# Side-chain replacements in a minibinder against an ArsR family transcriptional regulator

The target is an ArsR family transcriptional regulator.

Target sequence: MPIEKVQAEHQRIKILIALKESPDYGANTSMLHDVLNIYALGCSSAQLKTLLNWLEENGYVENEKLSESTWVARITDTGMDVAEGRSTVPGIKRPDPRSSL

Starting binder sequence: MEVPTGRQLARLADDLHREGEINNLQRFVLLDVASNPEPERRGFARRLPRSLRRTVERYVARQ

In silico complex, binder last:
């Protein structure tokens, strides 16, 4: 299995958890880059957009695309189920129990 | 910078959030970093964004 596919599954769960913990359940792309970098899951801006589009296509987030460089993603109710471990879906790593802080 | 202990890092995360210096996502990340054992905690702490690191350093300097 390609390393990129495994890394994407880890990146997706970290994005959902970050959005869940954000003040209005949303964060801009700069904040999401920072979160991923902290966990050694950093990626290009193009890959972050690919991750966010995938999440939106599958109903886990909604993206507000303010500019090419700045999107605001907000988690949906379905995304919350995944982030909290109530649902397990293909393509998203199951959350670590401590991540529900 | 000197790396705070897990207990120190968790305390500063709560204090900084109460003071309005960081938002809840930043607080959550610091608490999550604090929960890791020493080799991992140090590695994650080095990866904090520069602005958050400066805020942590200012808090530590006040102690």
């Amino acid at each position: 299995m390609p390393i990129e596919k495994v890394q994407a599954e880890h990146q997706r769960i970290k994005i959902l958890i970050a959005l869940k913990e954000s003040p209005d359940y949303g964060a801009n792309t700069s904040m999401l880059h920072d979160v991923l970098n902290i966990y050694a899951l950093g990626c290009s801006s193009a890959q972050l957009k690919t991750l966010l589009n995938w999440l939106e296509e599958n109903g886990y987030v909604e993206n507000e695309k303010l500019s090419e460089s700045t999107w605001v993603a907000r988690i949906t109710d379905t995304g919350m189920d995944v982030a909290e471990g109530r649902s397990t879906v293909p393509g998203i790593k199951r959350p670590d129990p401590r991540s529900s802080l | 910078m000197e790396v705070p202990t897990g207990r120190q890092l968790a305390r500063l995360a709560d204090d900084l959030h109460r003071e309005g210096e960081i938002n809840n996502l930043q607080r959550f990340v610091l608490l999550d970093v604090a929960s890791n054992p020493e080799p991992e905690r140090r590695g994650f702490a080095r990866r904090l964004p520069r602005s958050l690191r400066r805020t942590v350093e200012r808090y530590v300097a006040r102690q």

All structures and binding outcomes described here are computed rather than measured.

## F28K and R47S

The first candidate replaces binder F28, which rests against target I17, E21 and L101, and binder R47, which lies along target N37, I38 and A40. Relative to the starting design, the initial template, the pair seems to strongly disfavor predicted complex formation. No reliable pose emerges. A partly buried lysine charge or the loss of arginine's reach could be responsible.

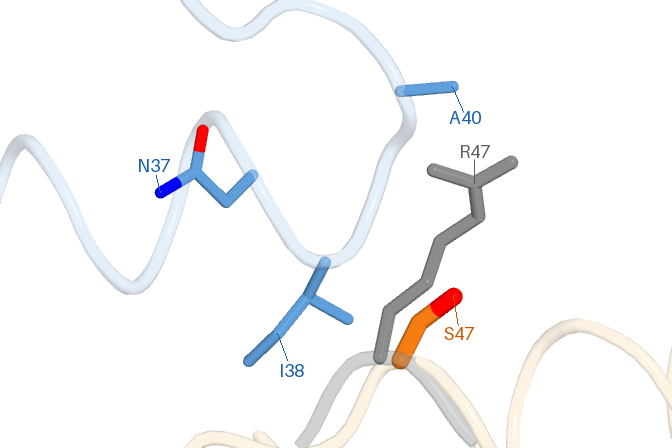
R47S overlaid on the template's pose near target N37, I38 and A40, with the old side chain gray, the new one orange and target residues blue. The close-ups each come from a single predicted structure, whose polar contacts are dashed; a bond that most other predictions lack is treated as absent in the text.

## V29I and N36F

V29, in the binder's second helix, touches target I38, while binder loop residue N36 has no stable partner. With V29I and N36F installed, the design is predicted to be a superior binder, and it becomes the template. I29 still meets target I38, and F36 grazes target Y39 and S99. Binder N24 gains a hydrogen bond to target E21, and binder L25 loses target V35. Added nonpolar surface may help, although neither replacement is tested alone here.

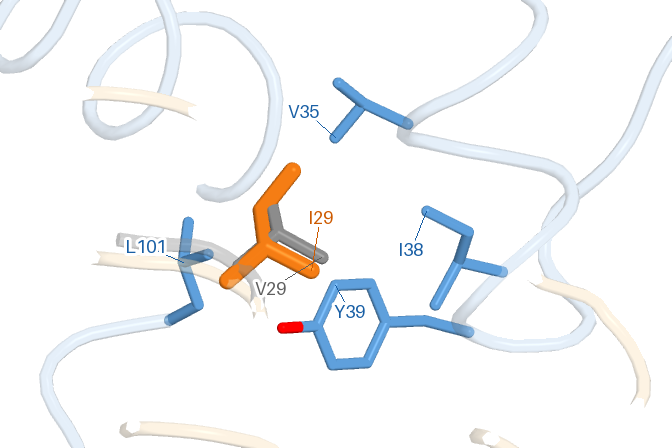
V29I beside target V35, I38, Y39 and L101.

## D32L and P49Y

Binder D32, in the second helix, hydrogen-bonds to target Y39 and touches L101; binder loop residue P49 sits against target D34 and I38. The D32L/P49Y variant shows far poorer predicted binding and is set aside. It has no dependable placement on the target. Leucine cannot supply aspartate's hydrogen bond, and tyrosine lacks proline's compact rigidity, so either change could contribute.

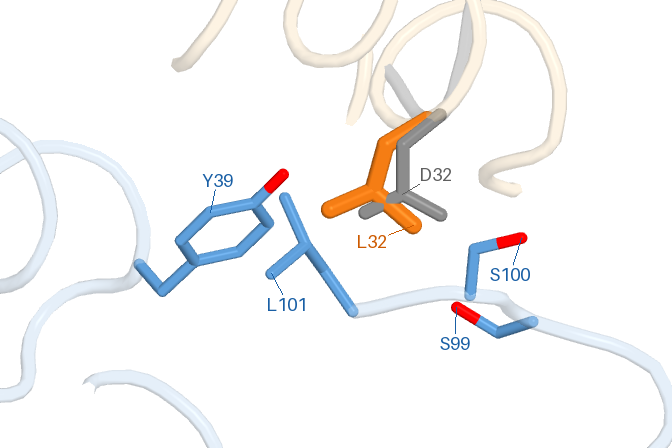
D32L overlaid on the template's pose near target Y39, S99, S100 and L101.

## I29W and F44L

Binder I29 contacts target I38, and F44, in the binder's third helix, contacts target I38 and Y39. With I29W and F44L, the binder is expected to bind much less tightly, so the template stands. The complex cannot be modelled with confidence. Tryptophan may be too large for the space beside target I38, though its effect is not isolated.

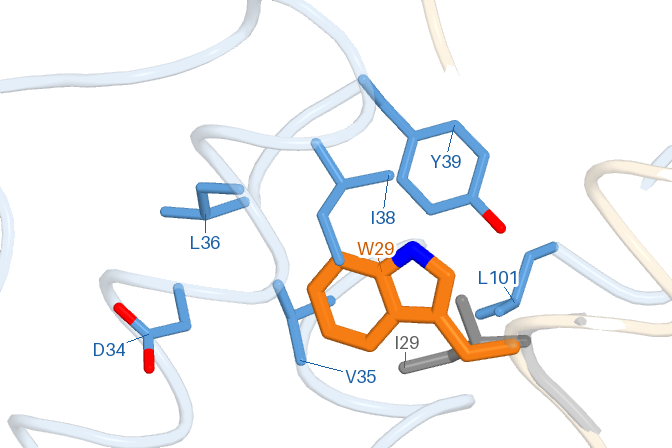
I29W overlaid on the template's pose near target V35, I38, Y39 and L101.

## L12A and N23L

Here L12A and N23L are examined. L12, in the binder's first helix, makes no lasting target contact, and binder loop residue N23 touches target P23. Predicted binding is greatly diminished by the pair, and the template is kept. No trustworthy pose is available to explain this. Asparagine often caps the start of a helix, as N23 might here, while L12 could support the fold.

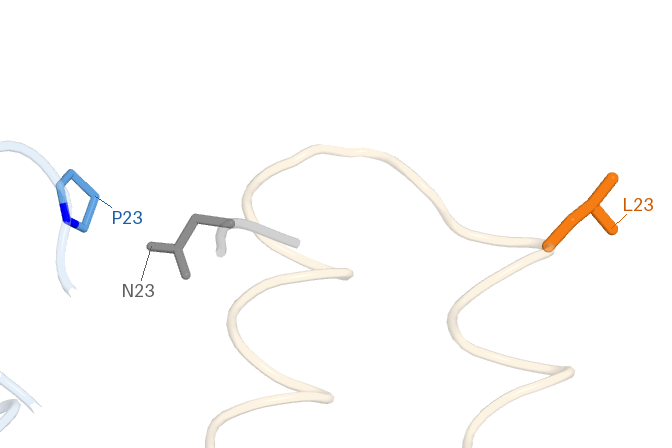
N23L overlaid on the template's pose beside target P23.

## D32W and R47Y

This candidate puts aromatic rings in place of binder D32, the hydrogen-bond partner of target Y39, and binder R47, which lies against target N37 and I38. The variant is one to drop, as it is predicted to bind far worse. It finds no convincing pose. Bulky rings may fit poorly where a small carboxylate and a flexible arginine meet the target.

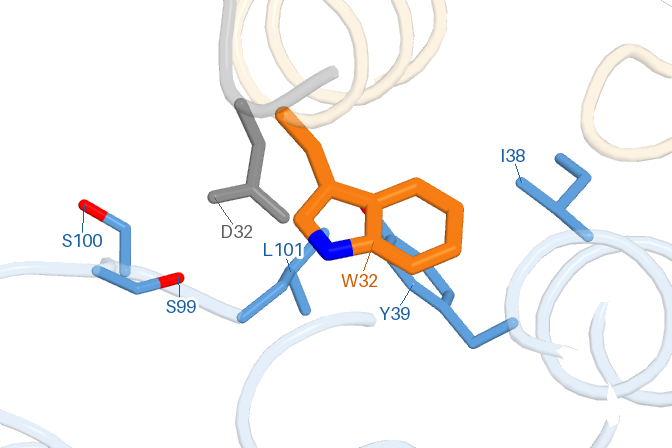
D32W overlaid on the template's pose near target I38, Y39, S99, S100 and L101.

## N24D and F28E

Binder N24, at the start of the second helix, hydrogen-bonds to target E21, including its backbone, and binder F28 covers target I17, E21 and L101. Relative to the template, N24D with F28E seems to strongly disfavor complex formation in the prediction, and neither is retained. The pose is unresolved, but placing two new negative charges beside the acidic E21 plausibly causes repulsion.

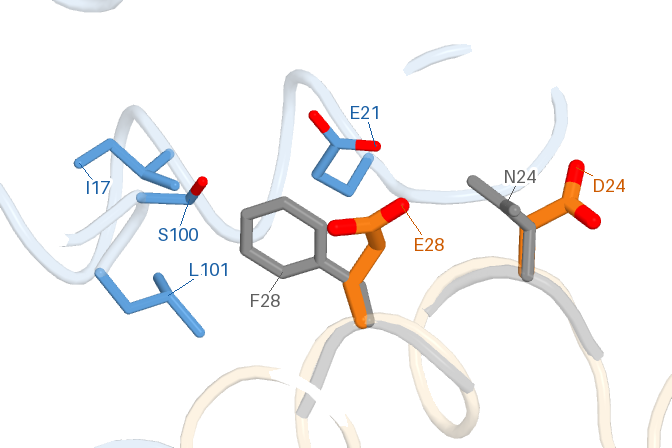
F28E and N24D overlaid on the template's pose near target I17, E21, S100 and L101.

## L25Y and P49L

Binder L25, in the second helix, nestles among target A18, E21 and M31, while binder P49 meets target D34 and I38. With L25Y and P49L installed, the design is predicted to be a far inferior binder and is discarded. Its contacts cannot be assigned reliably. Tyrosine may overfill the leucine site, or losing proline may loosen the binder's loop.

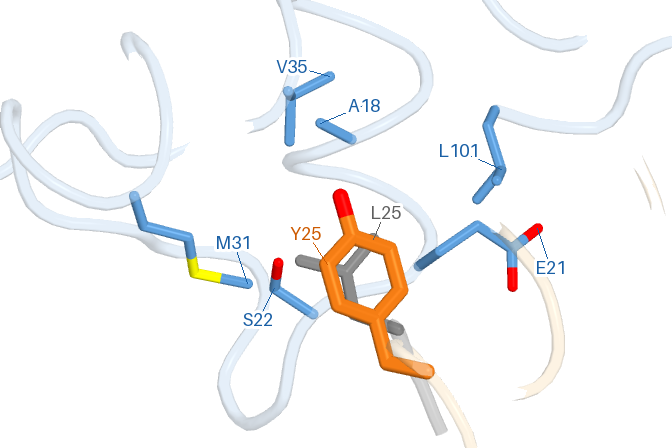
L25Y among target A18, E21, M31, V35 and L101.

## F28V

This replacement removes the binder ring that rests on target I17, E21 and L101. The F28V variant shows better predicted binding and becomes the template. V28 gives up target I17, keeps E21 and L101, and adds S100. Binder L25 now reaches target L101, while binder D32 trades its L101 contact for hydrogen bonds to the side chain and backbone of target S100. The smaller residue may let the target's C-terminal segment settle closer.

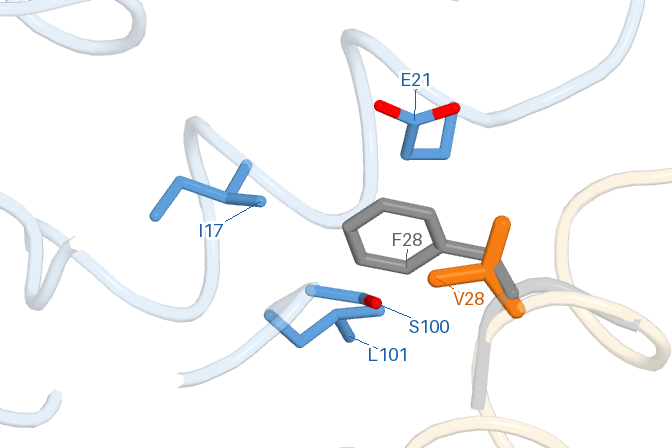
F28V beside target I17, E21, S100 and L101.

## L25I and L48H

Binder L25 contacts target A18, E21, M31 and L101 and shares a backbone hydrogen bond with E21; binder loop residue L48 leans on target I38. With L25I and L48H, the binder is expected to bind much less tightly, and the template is unchanged. No clear pose results. Isoleucine's branching near the backbone could spoil the fit, or histidine could be too polar for target I38.

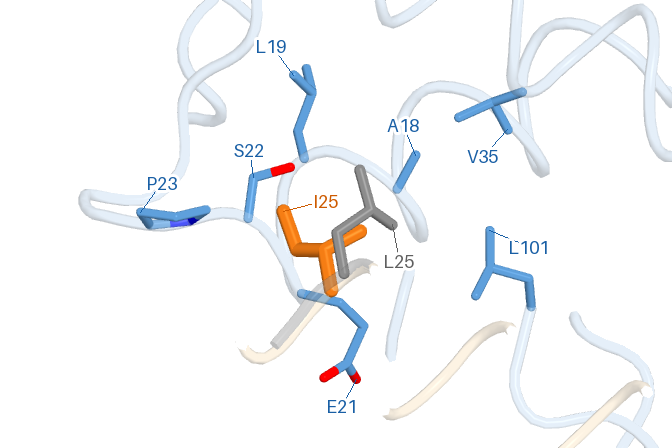
L25I overlaid on the template's pose near target A18, E21, V35 and L101.

## F44A

Here F44A is examined, removing the binder ring that contacts target I38 and Y39. Predicted binding is enhanced by it, and it is carried forward. A44 only brushes target I38, but binder F36 now lies against target Y39. Hydrogen bonds from binder N24 to the target E21 backbone and from binder D32 to the target S100 side chain are lost. The gain may come from giving F36 better access to Y39.

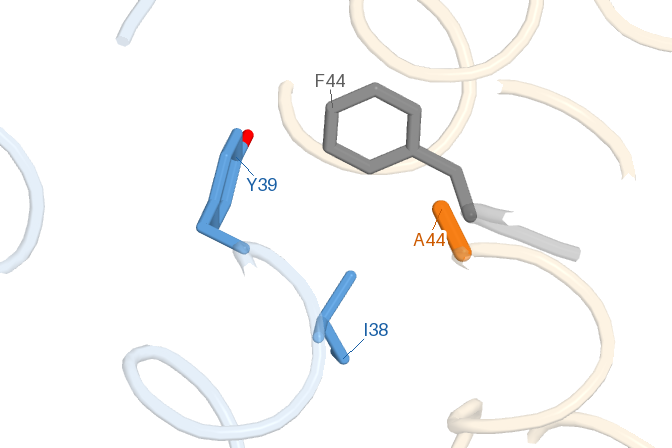
F44A beside target I38 and Y39.

## I29V

This replacement returns binder I29, which touches target I38, to the starting valine. The variant brings no real gain or loss in predicted binding, so the template keeps isoleucine. V29 contacts target V35, I38 and Y39, binder L25 and Q26 pick up target V35 and M31 respectively, and hydrogen bonds around target E21 rearrange. Either branched residue appears adequate, which suggests that N36F may have mattered more in the earlier pair.

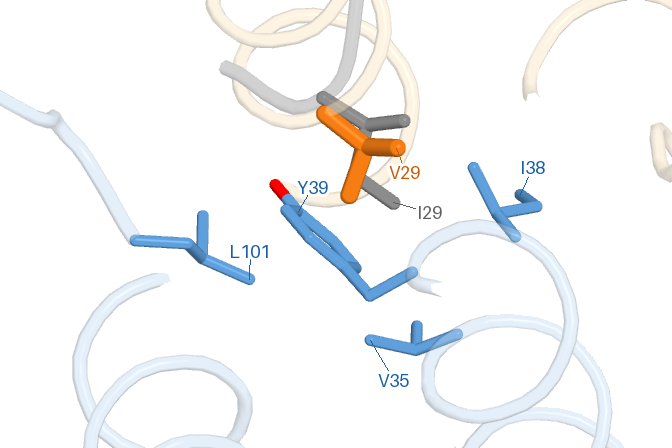
I29V beside target V35, I38, Y39 and L101.

## D32G

Binder D32 now hydrogen-bonds to target Y39 and S99 and to the backbone of S100 and L101. Relative to the template, D32G seems to strongly disfavor modelled complex formation and is rejected. No credible pose remains. This single replacement isolates the importance of position 32: glycine removes the carboxylate that probably holds the target's C-terminal segment, and it may also destabilize the binder helix.

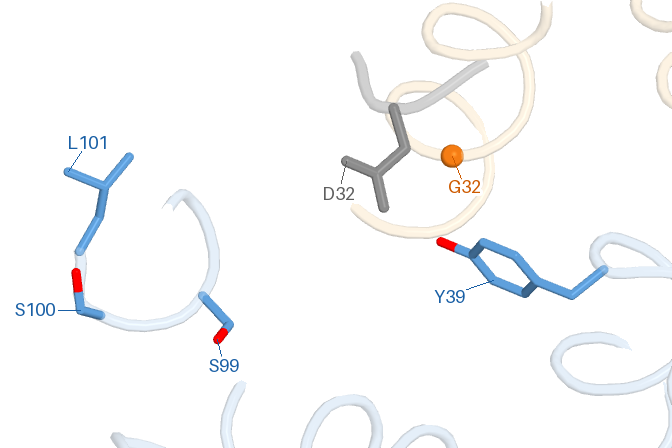
D32G beside target Y39, S99, S100 and L101.

## L12A and F36W

Binder L12 has no persistent target partner, and binder F36 rests on target Y39. With L12A and F36W installed, the design is predicted to be a superior binder, and both enter the template. A12 likewise has no partner, and W36 stays on target Y39. Binder I29 gains contact with that tyrosine, while binder D32 adds contact with target S99 and a hydrogen bond to S100. The larger ring is a plausible but unisolated cause. Tolerance of L12A here points toward N23L in the earlier loss.

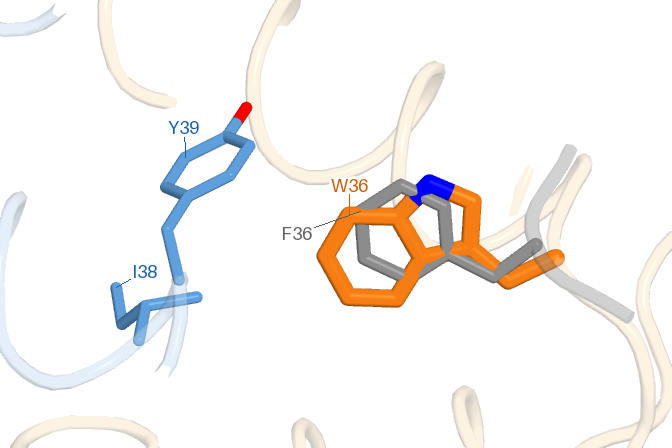
F36W beside target I38 and Y39.

## I29D

This candidate puts aspartate in place of binder I29, which sits among target I38, Y39 and L101. The I29D variant shows far poorer predicted binding and is not kept. It cannot be placed reliably, probably because a carboxylate would shed water in this nonpolar patch with little compensation.

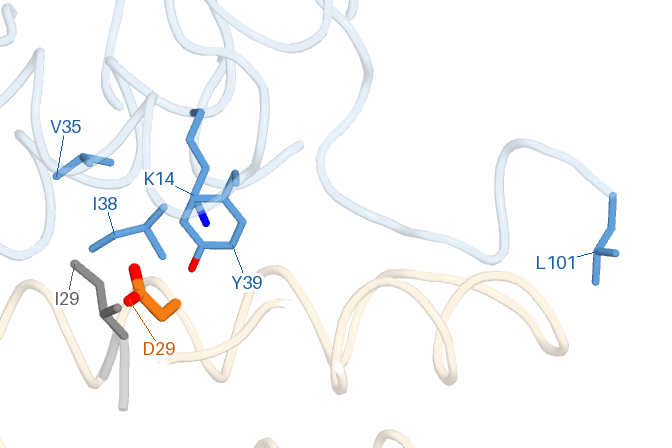
I29D among target K14, V35, I38, Y39 and L101.

## V28Q

Binder V28 touches target E21, S100 and L101. With V28Q, the binder is expected to bind about as tightly, and the template retains valine. Q28 keeps target E21 and S100 and hydrogen-bonds to the serine, but loses L101. The polar gain may offset the lost nonpolar contact.

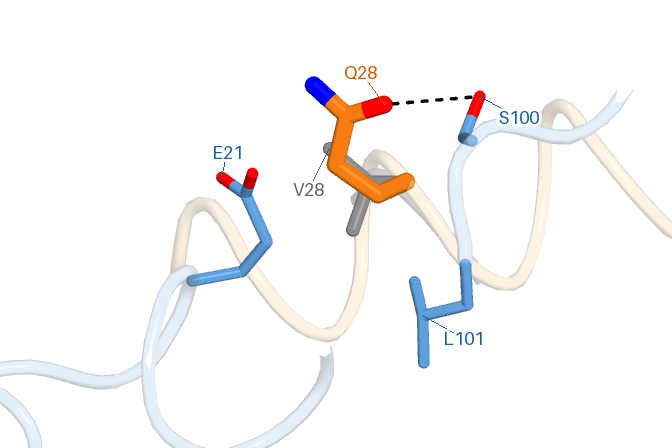
V28Q beside target E21, S100 and L101.

## D32L and A44Y

Here D32L and A44Y are examined. Binder D32 hydrogen-bonds to target Y39, S100 and the L101 backbone, while binder A44 just reaches target I38. Predicted binding is sharply diminished by the pair, leaving the template in place. There is no well-defined pose. Losing the carboxylate is a likely cause, consistent with the other replacements of D32, although tyrosine at position 44 could also crowd binder W36.

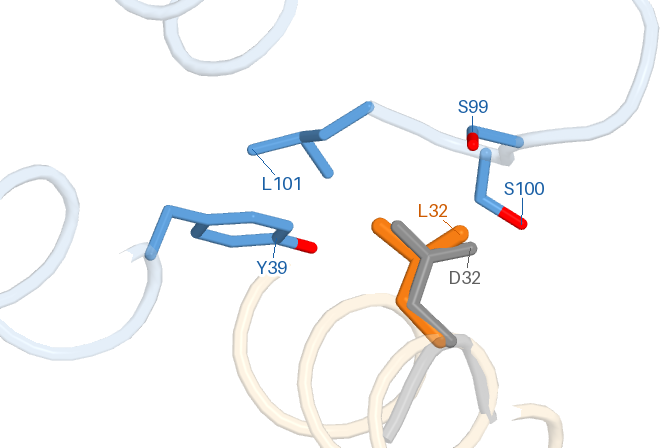
D32L overlaid on the template's pose near target Y39, S99, S100 and L101.

## N24P

Proline replaces binder N24, which hydrogen-bonds to the side chain and backbone of target E21. The variant offers essentially no predicted gain or loss, so asparagine stays. P24 forgoes those bonds and rests against target P23. Proline is often accommodated in a helix's first turn, and the new contact may compensate.

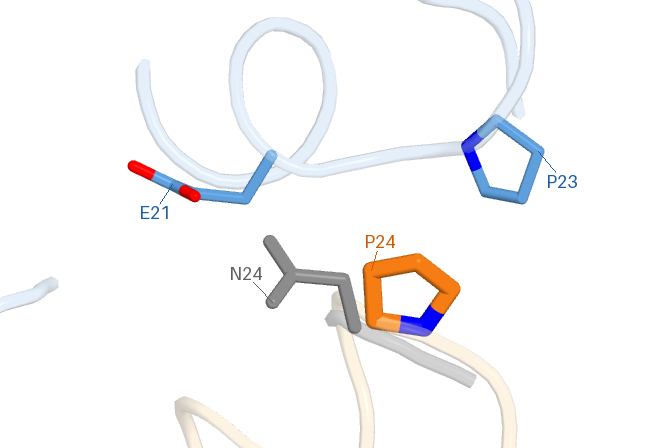
N24P beside target E21 and P23.

## The resulting design and the target's preferences

The best design overall carries L12A, F28V, V29I, N36W and F44A. It is predicted to bind far better than the start, with a confidently modelled interface.

Final binder sequence: MEVPTGRQLARAADDLHREGEINNLQRVILLDVASWPEPERRGAARRLPRSLRRTVERYVARQ

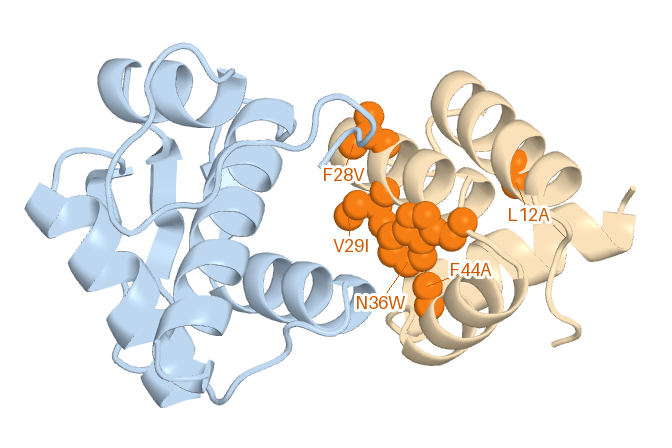
The final complex, with the target pale blue, the binder pale orange and side chains that differ from the start as orange spheres.

The predictions favor an interface carried by the binder's second helix. Aspartate at position 32 links target Y39 to S100 and L101, and every candidate lacking it fares far worse. Position 29 suits isoleucine or valine against target I38, and position 28 suits a modest, uncharged residue such as valine or glutamine. Leucine at 25 fits against target A18 and M31, while position 24 accepts asparagine or proline.

Around this helix, the predictions favor an aromatic residue at binder position 36 against target Y39, with alanine preferred to phenylalanine at 44. Binder N23 meets target P23, and binder R47, L48 and P49 gather around target I38. These four and L25 are sensible to retain, although they are only ever replaced in paired candidates.

The clearest changes to avoid are removing the binder's D32 carboxylate and placing an acid at 29. Paired replacements also argue, less directly, against charge at 28 and large rings at 25 or 29.